Engineer: The surface for our minibinder to cover is a mostly helical face, plus the N-terminal loop, of a hemerythrin domain-containing protein from Betaproteobacteria.

Target: MKRSFPLIQLSREHHTALVLAKRAGTCVGDAAASAALLSRINSEYAPDLLAHFATEERELPGVVAPIAPSLILRLFNEHSQLRAFLARIHAGDVTALQPFGELLAAHVRFEERELFPCFETTSNN

Starting binder: GLSLKERAFQILLEILEYYGIKLEDLVDEFEDEEEFDAFLDSVDFEDYPDLVEPYSPEQKAELKAEFAAQKERARAYYRAQRAAQ

This is the structural model for those sequences.
């Protein structure tokens, strides 16, 4: 089912996040690949991810929190953890890549499977 | 109606549309085949229950096998687009 505004653009951004999450997991044990991915995350992916988190934190709670506050608590908690991983990546910590990728993929699935459907059901009423 | 093969491919196209990706634009969205493979490896139709009609567990298992096979068809579309570049 096609996403409605404002979720269309957020879902579009999620395919890039899933690719990044997979790459973060596959570079384990490869020092050159890990260093290259860290550099690309810091220069290219992190600004877009941070903007994506901010948009969700601005747009979703007003609709979802009255109905399902636990989904919004999870949103903020996982965003906090992802921002902490991004800070470790910014500092050059390659050991953050695998857990960052695992959480990022799980977070995208949470949003697409649970959070966004809740938003759409509530907004279409 | 649609065979399971075609239904599986239709679901894959609906997942792409979910992420705003048109089949004709794969080379614009993915820099290389490795990137597209990473995306395909990260999606499973069971993560998108609103895209799948109710099926029995037996039908879902068969559909899951067909869905995995149809990812190869999508890879072929990517290769064809890349060759045309």
């Amino acid at each position: 089912m096609k996403r409605s505004f404002p979720l269309i653009q957020l879902s579009r951004e999620h395919h890039t996040a899933l690719v990044l999450a997979k790459r973060a997991g596959t570079c384990v044990g490869d020092a050159a690949a890990s260093a290259a991915l860290l550099s690309r995350i810091n220069s290219e992916y992190a600004p877009d991810l941070l903007a994506h988190f901010a948009t969700e934190e601005r747009e979703l709670p007003g609709v979802v929190a009255p109905i399902a506050p636990s989904l919004i608590l999870r949103l903020f908690n996982e965003h906090s953890q992802l921002r902490a991983f991004l800070a470790r990546i910014h500092a050059g910590d390659v050991t953050a890549l695998q857990p960052f990728g695992e959480l990022l993929a799980a977070h995208v699935r949470f949003e697409e499977r649970e959070l966004f459907p809740c938003f759409e059901t509530t907004s279409n009423n | 109606g649609l065979s399971l093969k075609e239904r599986a491919f239709q679901i894959l196209l609906e997942i792409l549309e979910y992420y705003g990706i048109k089949l004709e634009d794969l080379v614009d969205e993915f820099e290389d085949e490795e990137e597209f493979d990473a995306f395909l490896d990260s999606v499973d139709f069971e993560d998108y229950p609103d895209l799948v009609e109710p099926y029995s567990p037996e039908q879902k298992a068969e559909l899951k096998a067909e869905f995995a096979a149809q990812k190869e068809r999508a890879r072929a579309y990517y290769r064809a687009q890349r060759a045309a570049q």

Analyst: Every structure and binding effect here is computed, not measured. Each mutant is compared with the baseline, the best design so far. The starting binder has no reliable placement on the target.

Engineer: So binder loop residues F30 and D47 have no known partners. Tell me plainly whether F30L with D47T helps or harms binding.

Analyst: Harms, by prediction. The mutant has no reliable placement either, so contacts offer no explanation.

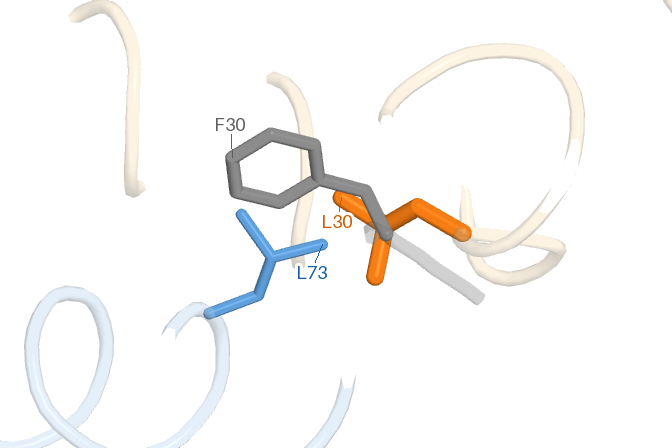
F30L near target L73, with the old binder laid onto the new pose; old side chains are gray, new ones orange and target residues blue. These views use one predicted model apiece and draw its polar contacts as dashes; some don't hold up in repeat predictions, and the text doesn't count them.

Engineer: Hypothetically, would Y18K in the binder's first helix and E35A in its second make it worse or better? Neither has known contacts yet.

Analyst: Better, as modelled, and both enter the baseline. The binder now settles, with K18 grazing target S11 and A35 grazing target V19 and R23. Such faint contacts don't explain the gain.

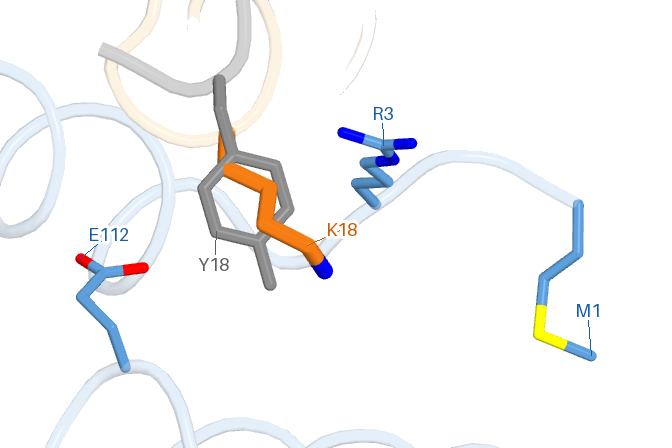
Y18K with target M1, R3 and E112.

Engineer: Binder S42, in the second helix, rests against target L18, and loop residue P49 brushes target R113. What do S42D and P49E do to the strength of the complex?

Analyst: They are predicted to weaken it, and the placement becomes uncertain. A charge beside leucine may be costly, or the loop may need proline's rigidity.

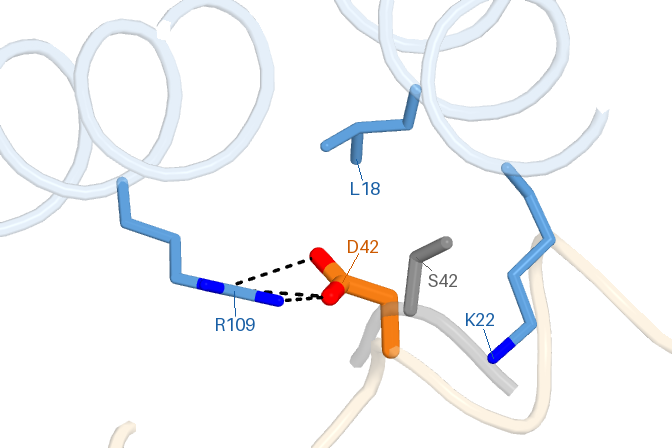
S42D with target L18, K22 and R109.

Engineer: Binder Y19, in the first helix, lies against target H14, H15, L18 and E112, while loop residue E31 forms salt bridges with target R23 and R40. Do Y19R and E31P help or harm?

Analyst: They harm predicted binding badly, leaving no dependable pose. A fitted ring and a paired acid disappear together, and either loss could matter.

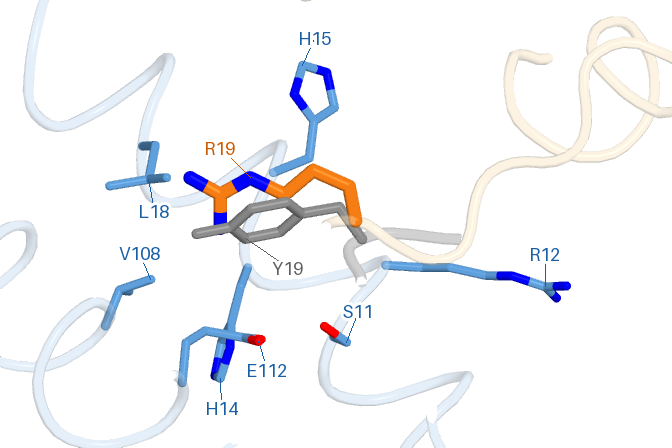
Y19R with target residues including H14, H15, L18 and E112.

Engineer: Binder K22, in a loop, has no lasting partner, and A38, in the second helix, touches target V19 and K22. Would K22Q with A38F be worse or better?

Analyst: Far better, by prediction, and both join the baseline. F38 spreads over target V19, K22, R23 and T26, and binder E34 gains a salt bridge to target R23. Q22 stays unengaged, so the ring covering valine and the nonpolar stems of lysine and arginine is the likelier cause, though it isn't isolated.

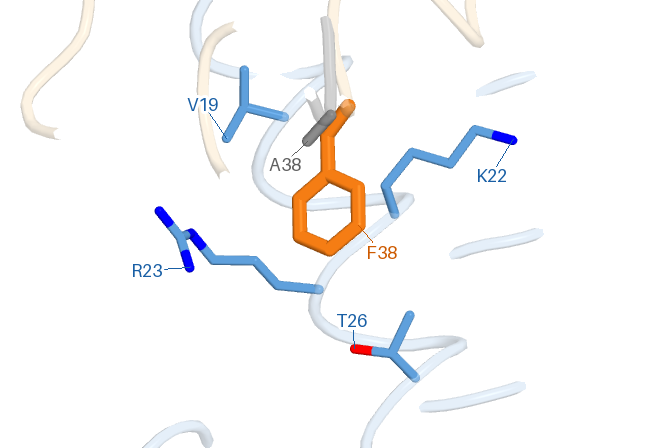
A38F with target V19, K22, R23 and T26.

Engineer: Binder E14, in the first helix, hydrogen-bonds to target M1's backbone. Binder S42 touches target L18 and makes a backbone hydrogen bond to target R109. What do E14W and S42Q do to the complex?

Analyst: They weaken it in the prediction. W14 trades its bond for packing against M1. Q42 keeps serine's contacts, adds hydrogen bonds to R109 and L18's backbone, and reaches target K22, while binder K18 meets target R3. The added contacts don't explain the decline.

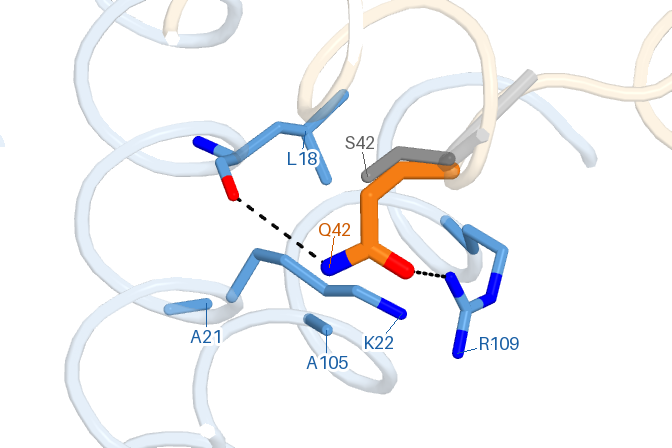
S42Q with target residues including L18, K22 and R109.

Engineer: Binder F30 sits against target H15 and V19, and binder E34, in the second helix, pairs with target R23. Do F30K and E34W help or harm?

Analyst: They do severe predicted harm, and the binder loses its defined position. Presumably lysine covers that patch poorly, and tryptophan cannot replace a charge pair.

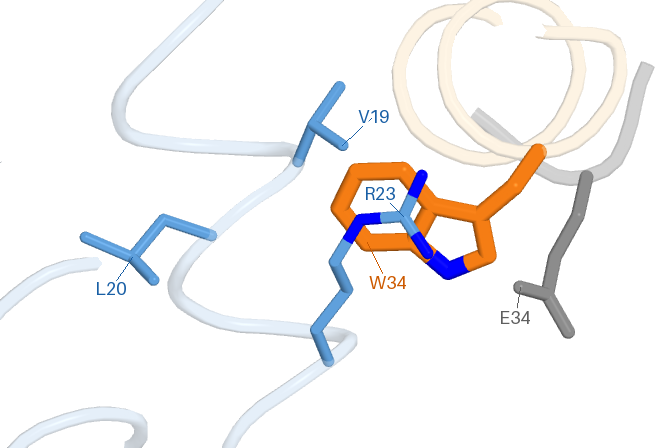
E34W near target V19, L20 and R23, with the mutant laid onto the earlier design's pose.

Engineer: Binder F38 covers target V19, K22, R23 and T26, and binder D47 pairs with target R109. Would F38G with D47A be worse or better?

Analyst: Much worse, as computed, with no trustworthy pose. Both the ring and the acid are gone, and glycine may also loosen the helix.

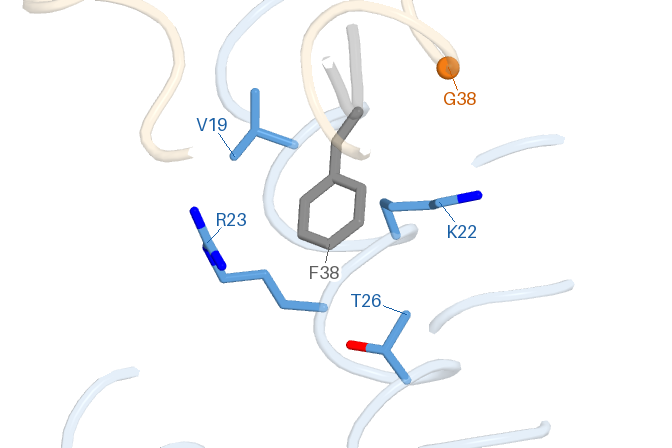
F38G with target V19, K22, R23 and T26.

Engineer: In the binder's loops, E29 makes a backbone hydrogen bond to target H15, and L51 grazes target M1. What do E29K and L51F do to the complex?

Analyst: They are expected to weaken it. Both contacts persist, and binder P49 and D50 now touch target P117 and M1, respectively. Contacts don't explain this, though lysine may be unwelcome on so basic a surface.

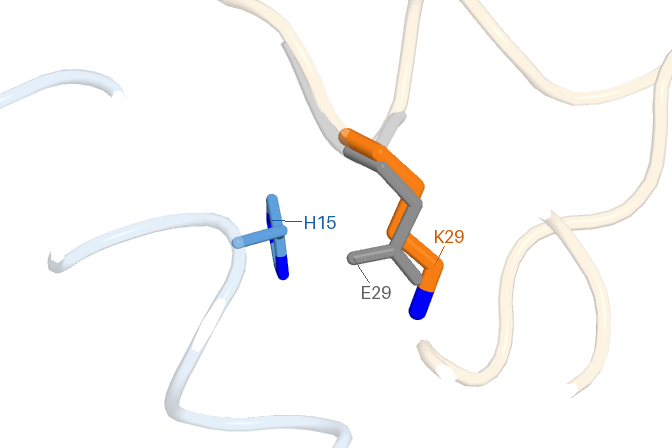
E29K with target H15.

Engineer: Binder E17, in the first helix, leans on target K2, and loop residue G20 just reaches target R12. Do E17D and G20D help or harm?

Analyst: They help predicted binding, and the baseline takes both. D17 touches target M1 and K2, bonding to K2's backbone and pairing with its charge. D20 forms salt bridges with target K2 and R12, lies against I8 and R12, and adds a backbone hydrogen bond to R12. Binder A35 also settles against target V19. Short acids seem to suit this positive corner.

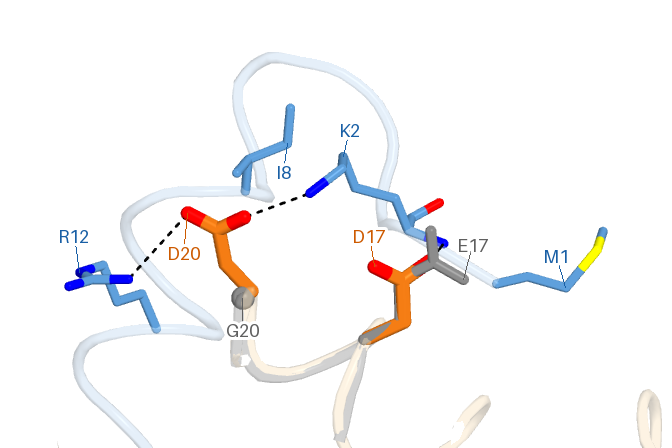
E17D and G20D with target M1, K2, I8 and R12.

Engineer: Binder A35 touches target V19, and binder D47 now pairs with target R109 and R113. Would A35S with D47E be worse or better?

Analyst: Worse, as modelled. S35 exchanges V19 for a hydrogen bond to target R23, and binder S42 gains a backbone bond to R109. E47 keeps the R109 salt bridge but merely rests against R113, so the longer acid may fit less well between the arginines.

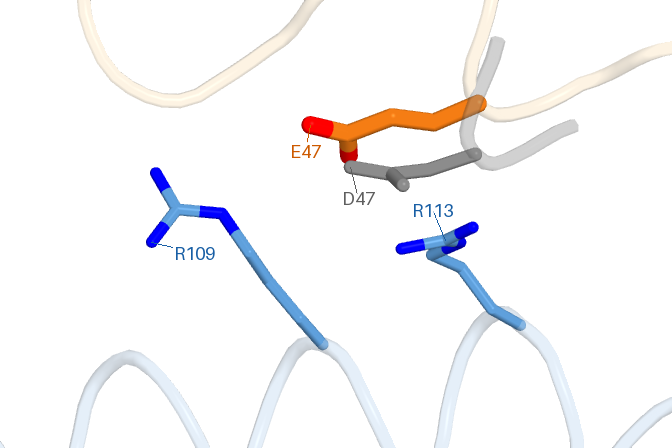
D47E with target R109 and R113.

Engineer: Binder E29 now pairs with target R12 besides bonding to H15, and binder E31 pairs with target R23 and R40. What do E29K and E31M do to the complex?

Analyst: They greatly weaken the modelled complex. K29 keeps only the H15 bond, M31 just skims R40, and binder D20 loses its backbone bond to R12. Binder K18 meets target R3, but the vanished salt bridges probably count for more.

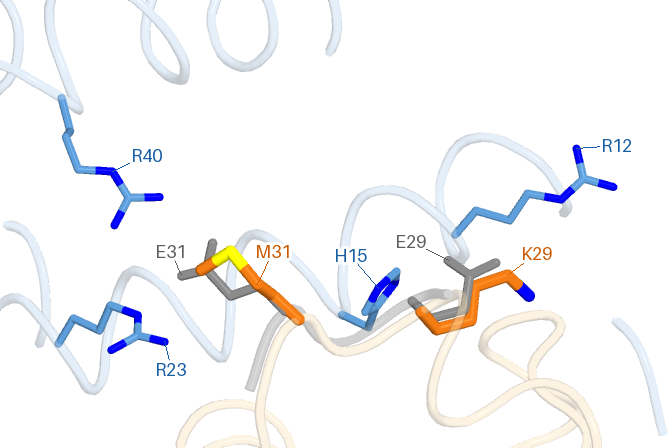
E29K and E31M with target R12, H15, R23 and R40.

Engineer: Binder K18 sits near the like charge of target R3, and binder Y19 contacts target H14, H15, L18 and E112. Do K18Y and Y19F help or harm?

Analyst: They harm, by prediction. Y18 lies against target M1 and R3 without that repulsion, while F19 loses E112. The missing hydroxyl may matter, but so may restoring the tyrosine that an earlier improvement removed.

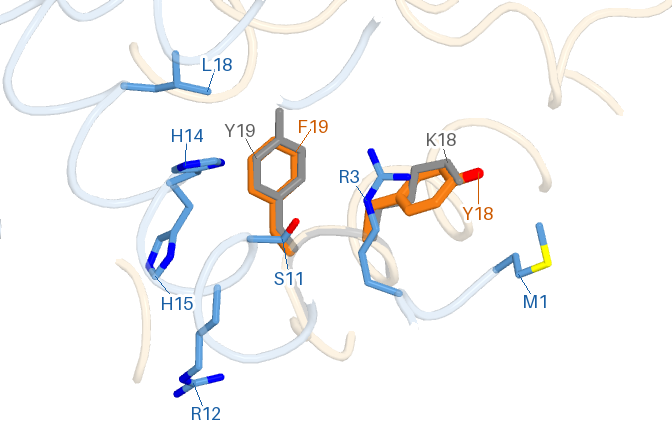
K18Y and Y19F with target residues including M1, R3, H14, H15 and L18.

Engineer: Binder D17 holds target M1 and K2, and binder E31 pairs with target R23 and R40. Would D17E with E31L be worse or better?

Analyst: Worse, the prediction says. E17 still touches both residues, but its hydrogen bond moves to M1's backbone and the K2 salt bridge goes. L31 only brushes R40. Lost charge pairing at either site could be responsible.

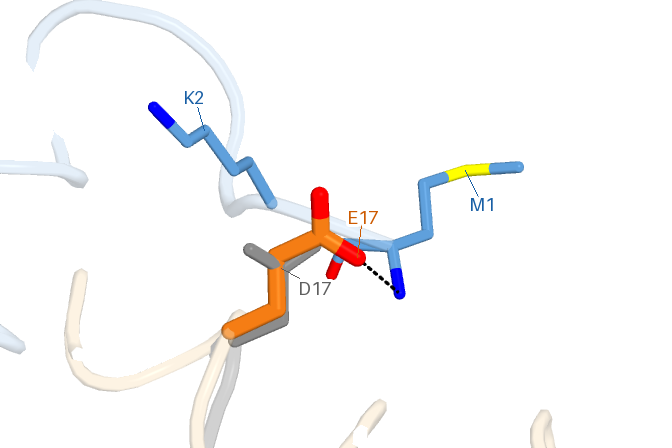
D17E with target M1 and K2.

Engineer: In the binder's second helix, E34 pairs with target R23, and F39 rests against target H15 and L18. What do E34Q and F39Y do to the complex?

Analyst: They weaken it sharply in the prediction, and no clear pose remains. Glutamine lacks the charge, and tyrosine's hydroxyl may crowd a snug site.

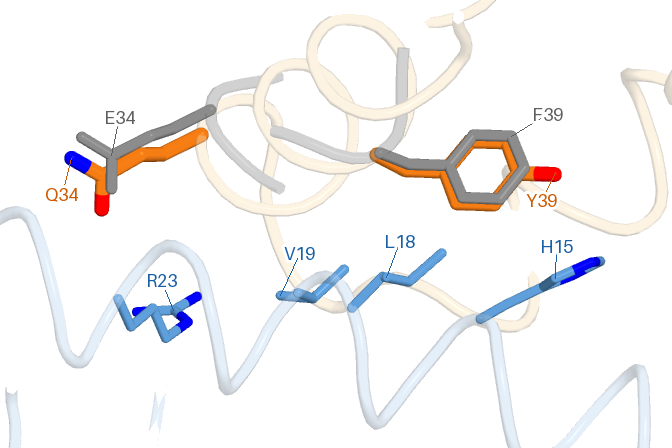
E34Q and F39Y with target H15, L18, V19 and R23.

Engineer: Binder E14 now bonds to target M1 backbone to backbone, and binder A35 touches target V19. Do E14K and A35S help or harm?

Analyst: Neither, really, as computed, so the baseline stays. K14 only grazes M1, S35 again bonds to target R23, and binder K18 meets target R3. Both swaps seem tolerable, which points toward D47E in the earlier A35S mutant.

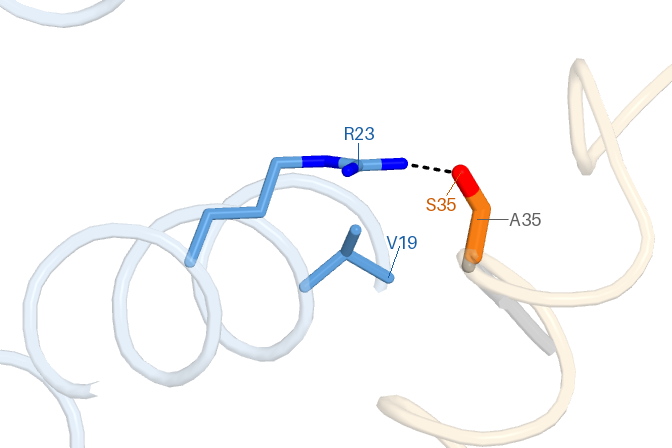
A35S with target V19 and R23.

Engineer: Binder E14 has that M1 bond, and binder D20 pairs with target K2 and R12 while touching I8. Would E14K with D20T be worse or better?

Analyst: Far worse, as modelled. K14 has no lasting partner. T20 still touches I8 and R12 but loses the salt bridges and backbone bond, and binder D17 loses its packing and backbone bond at the target's N-terminus. New contacts from binder E29 to target H15 and binder S42 to target R109 don't compensate. Since E14K seemed tolerable before, D20T is the likelier cause.

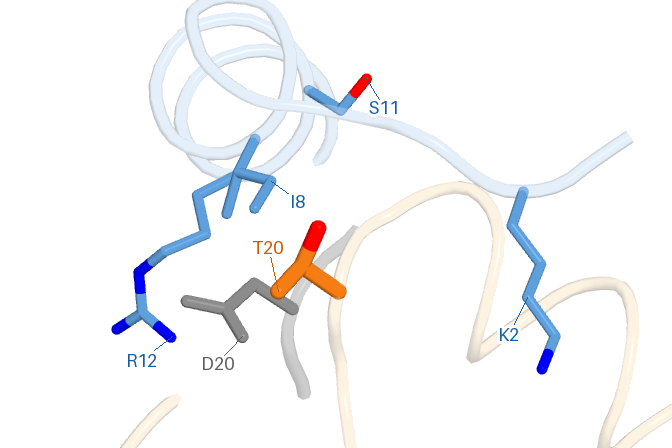
D20T with target K2, I8, S11 and R12.

Engineer: Binder E14 bonds to target M1, and loop residue Y48 skims target E112. What do E14W and Y48H do to the complex?

Analyst: They are predicted to weaken it greatly, leaving the placement uncertain. Those modest contacts don't explain so large a drop.

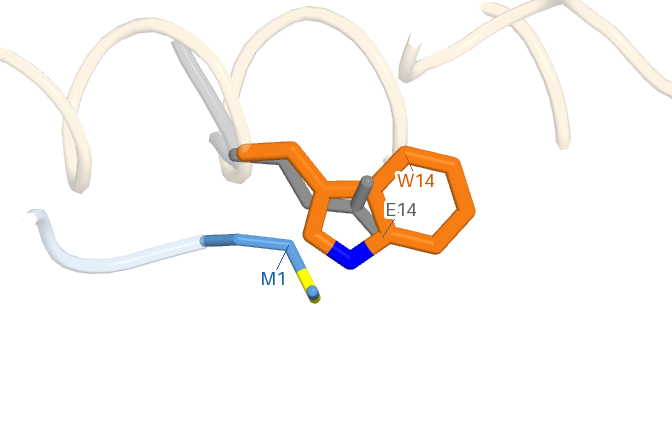
E14W near target M1, with the mutant laid onto the earlier design's pose.

Engineer: Binder E29 pairs with target R12 and bonds to H15, and binder E34 pairs with target R23. Do E29K and E34M help or harm?

Analyst: They harm predicted binding heavily. K29 keeps the H15 bond but brings positive charge beside R12, and M34 hardly reaches R23. Binder D20 loses its backbone bond to R12, and binder A35 leaves target V19. Repulsion and lost salt bridges probably combine.

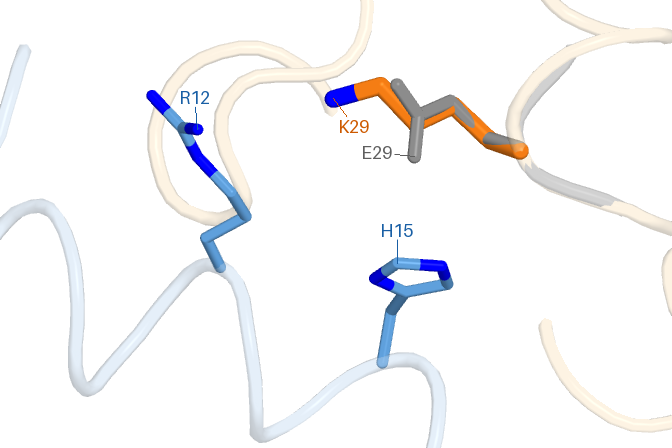
E29K with target R12 and H15.

Engineer: Which design comes out best?

Analyst: The baseline carrying E17D, Y18K, G20D, K22Q, E35A and A38F. It has a confidently modelled interface and is predicted to bind far better than the start.

Final binder: GLSLKERAFQILLEILDKYDIQLEDLVDEFEDEEAFDFFLDSVDFEDYPDLVEPYSPEQKAELKAEFAAQKERARAYYRAQRAAQ

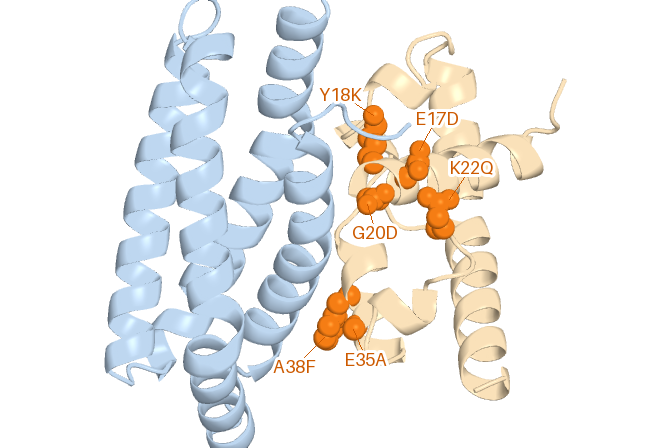
The final complex, with the target pale blue, the binder pale orange and side chains that differ from the start as orange spheres.

Engineer: What does this target want from a binder?

Analyst: The predictions favor an aromatic center ringed by acids, though paired swaps leave individual credit uncertain. Binder Y19, F30, F38 and F39 cover the patch around target H15, L18 and V19, aided by binder I21 and the small A35 and S42. Among the binder's acids, D17 and D20 meet target K2, D20 and E29 meet target R12, E31, D32 and E34 meet target R23, with E31 also reaching R40, and D47 meets target R109 and R113.

They favor the shorter aspartate at binder positions 17 and 47. Avoid neutralizing or reversing those acids, stripping the central rings or replacing them with charges, and assuming that more contacts mean stronger predicted binding.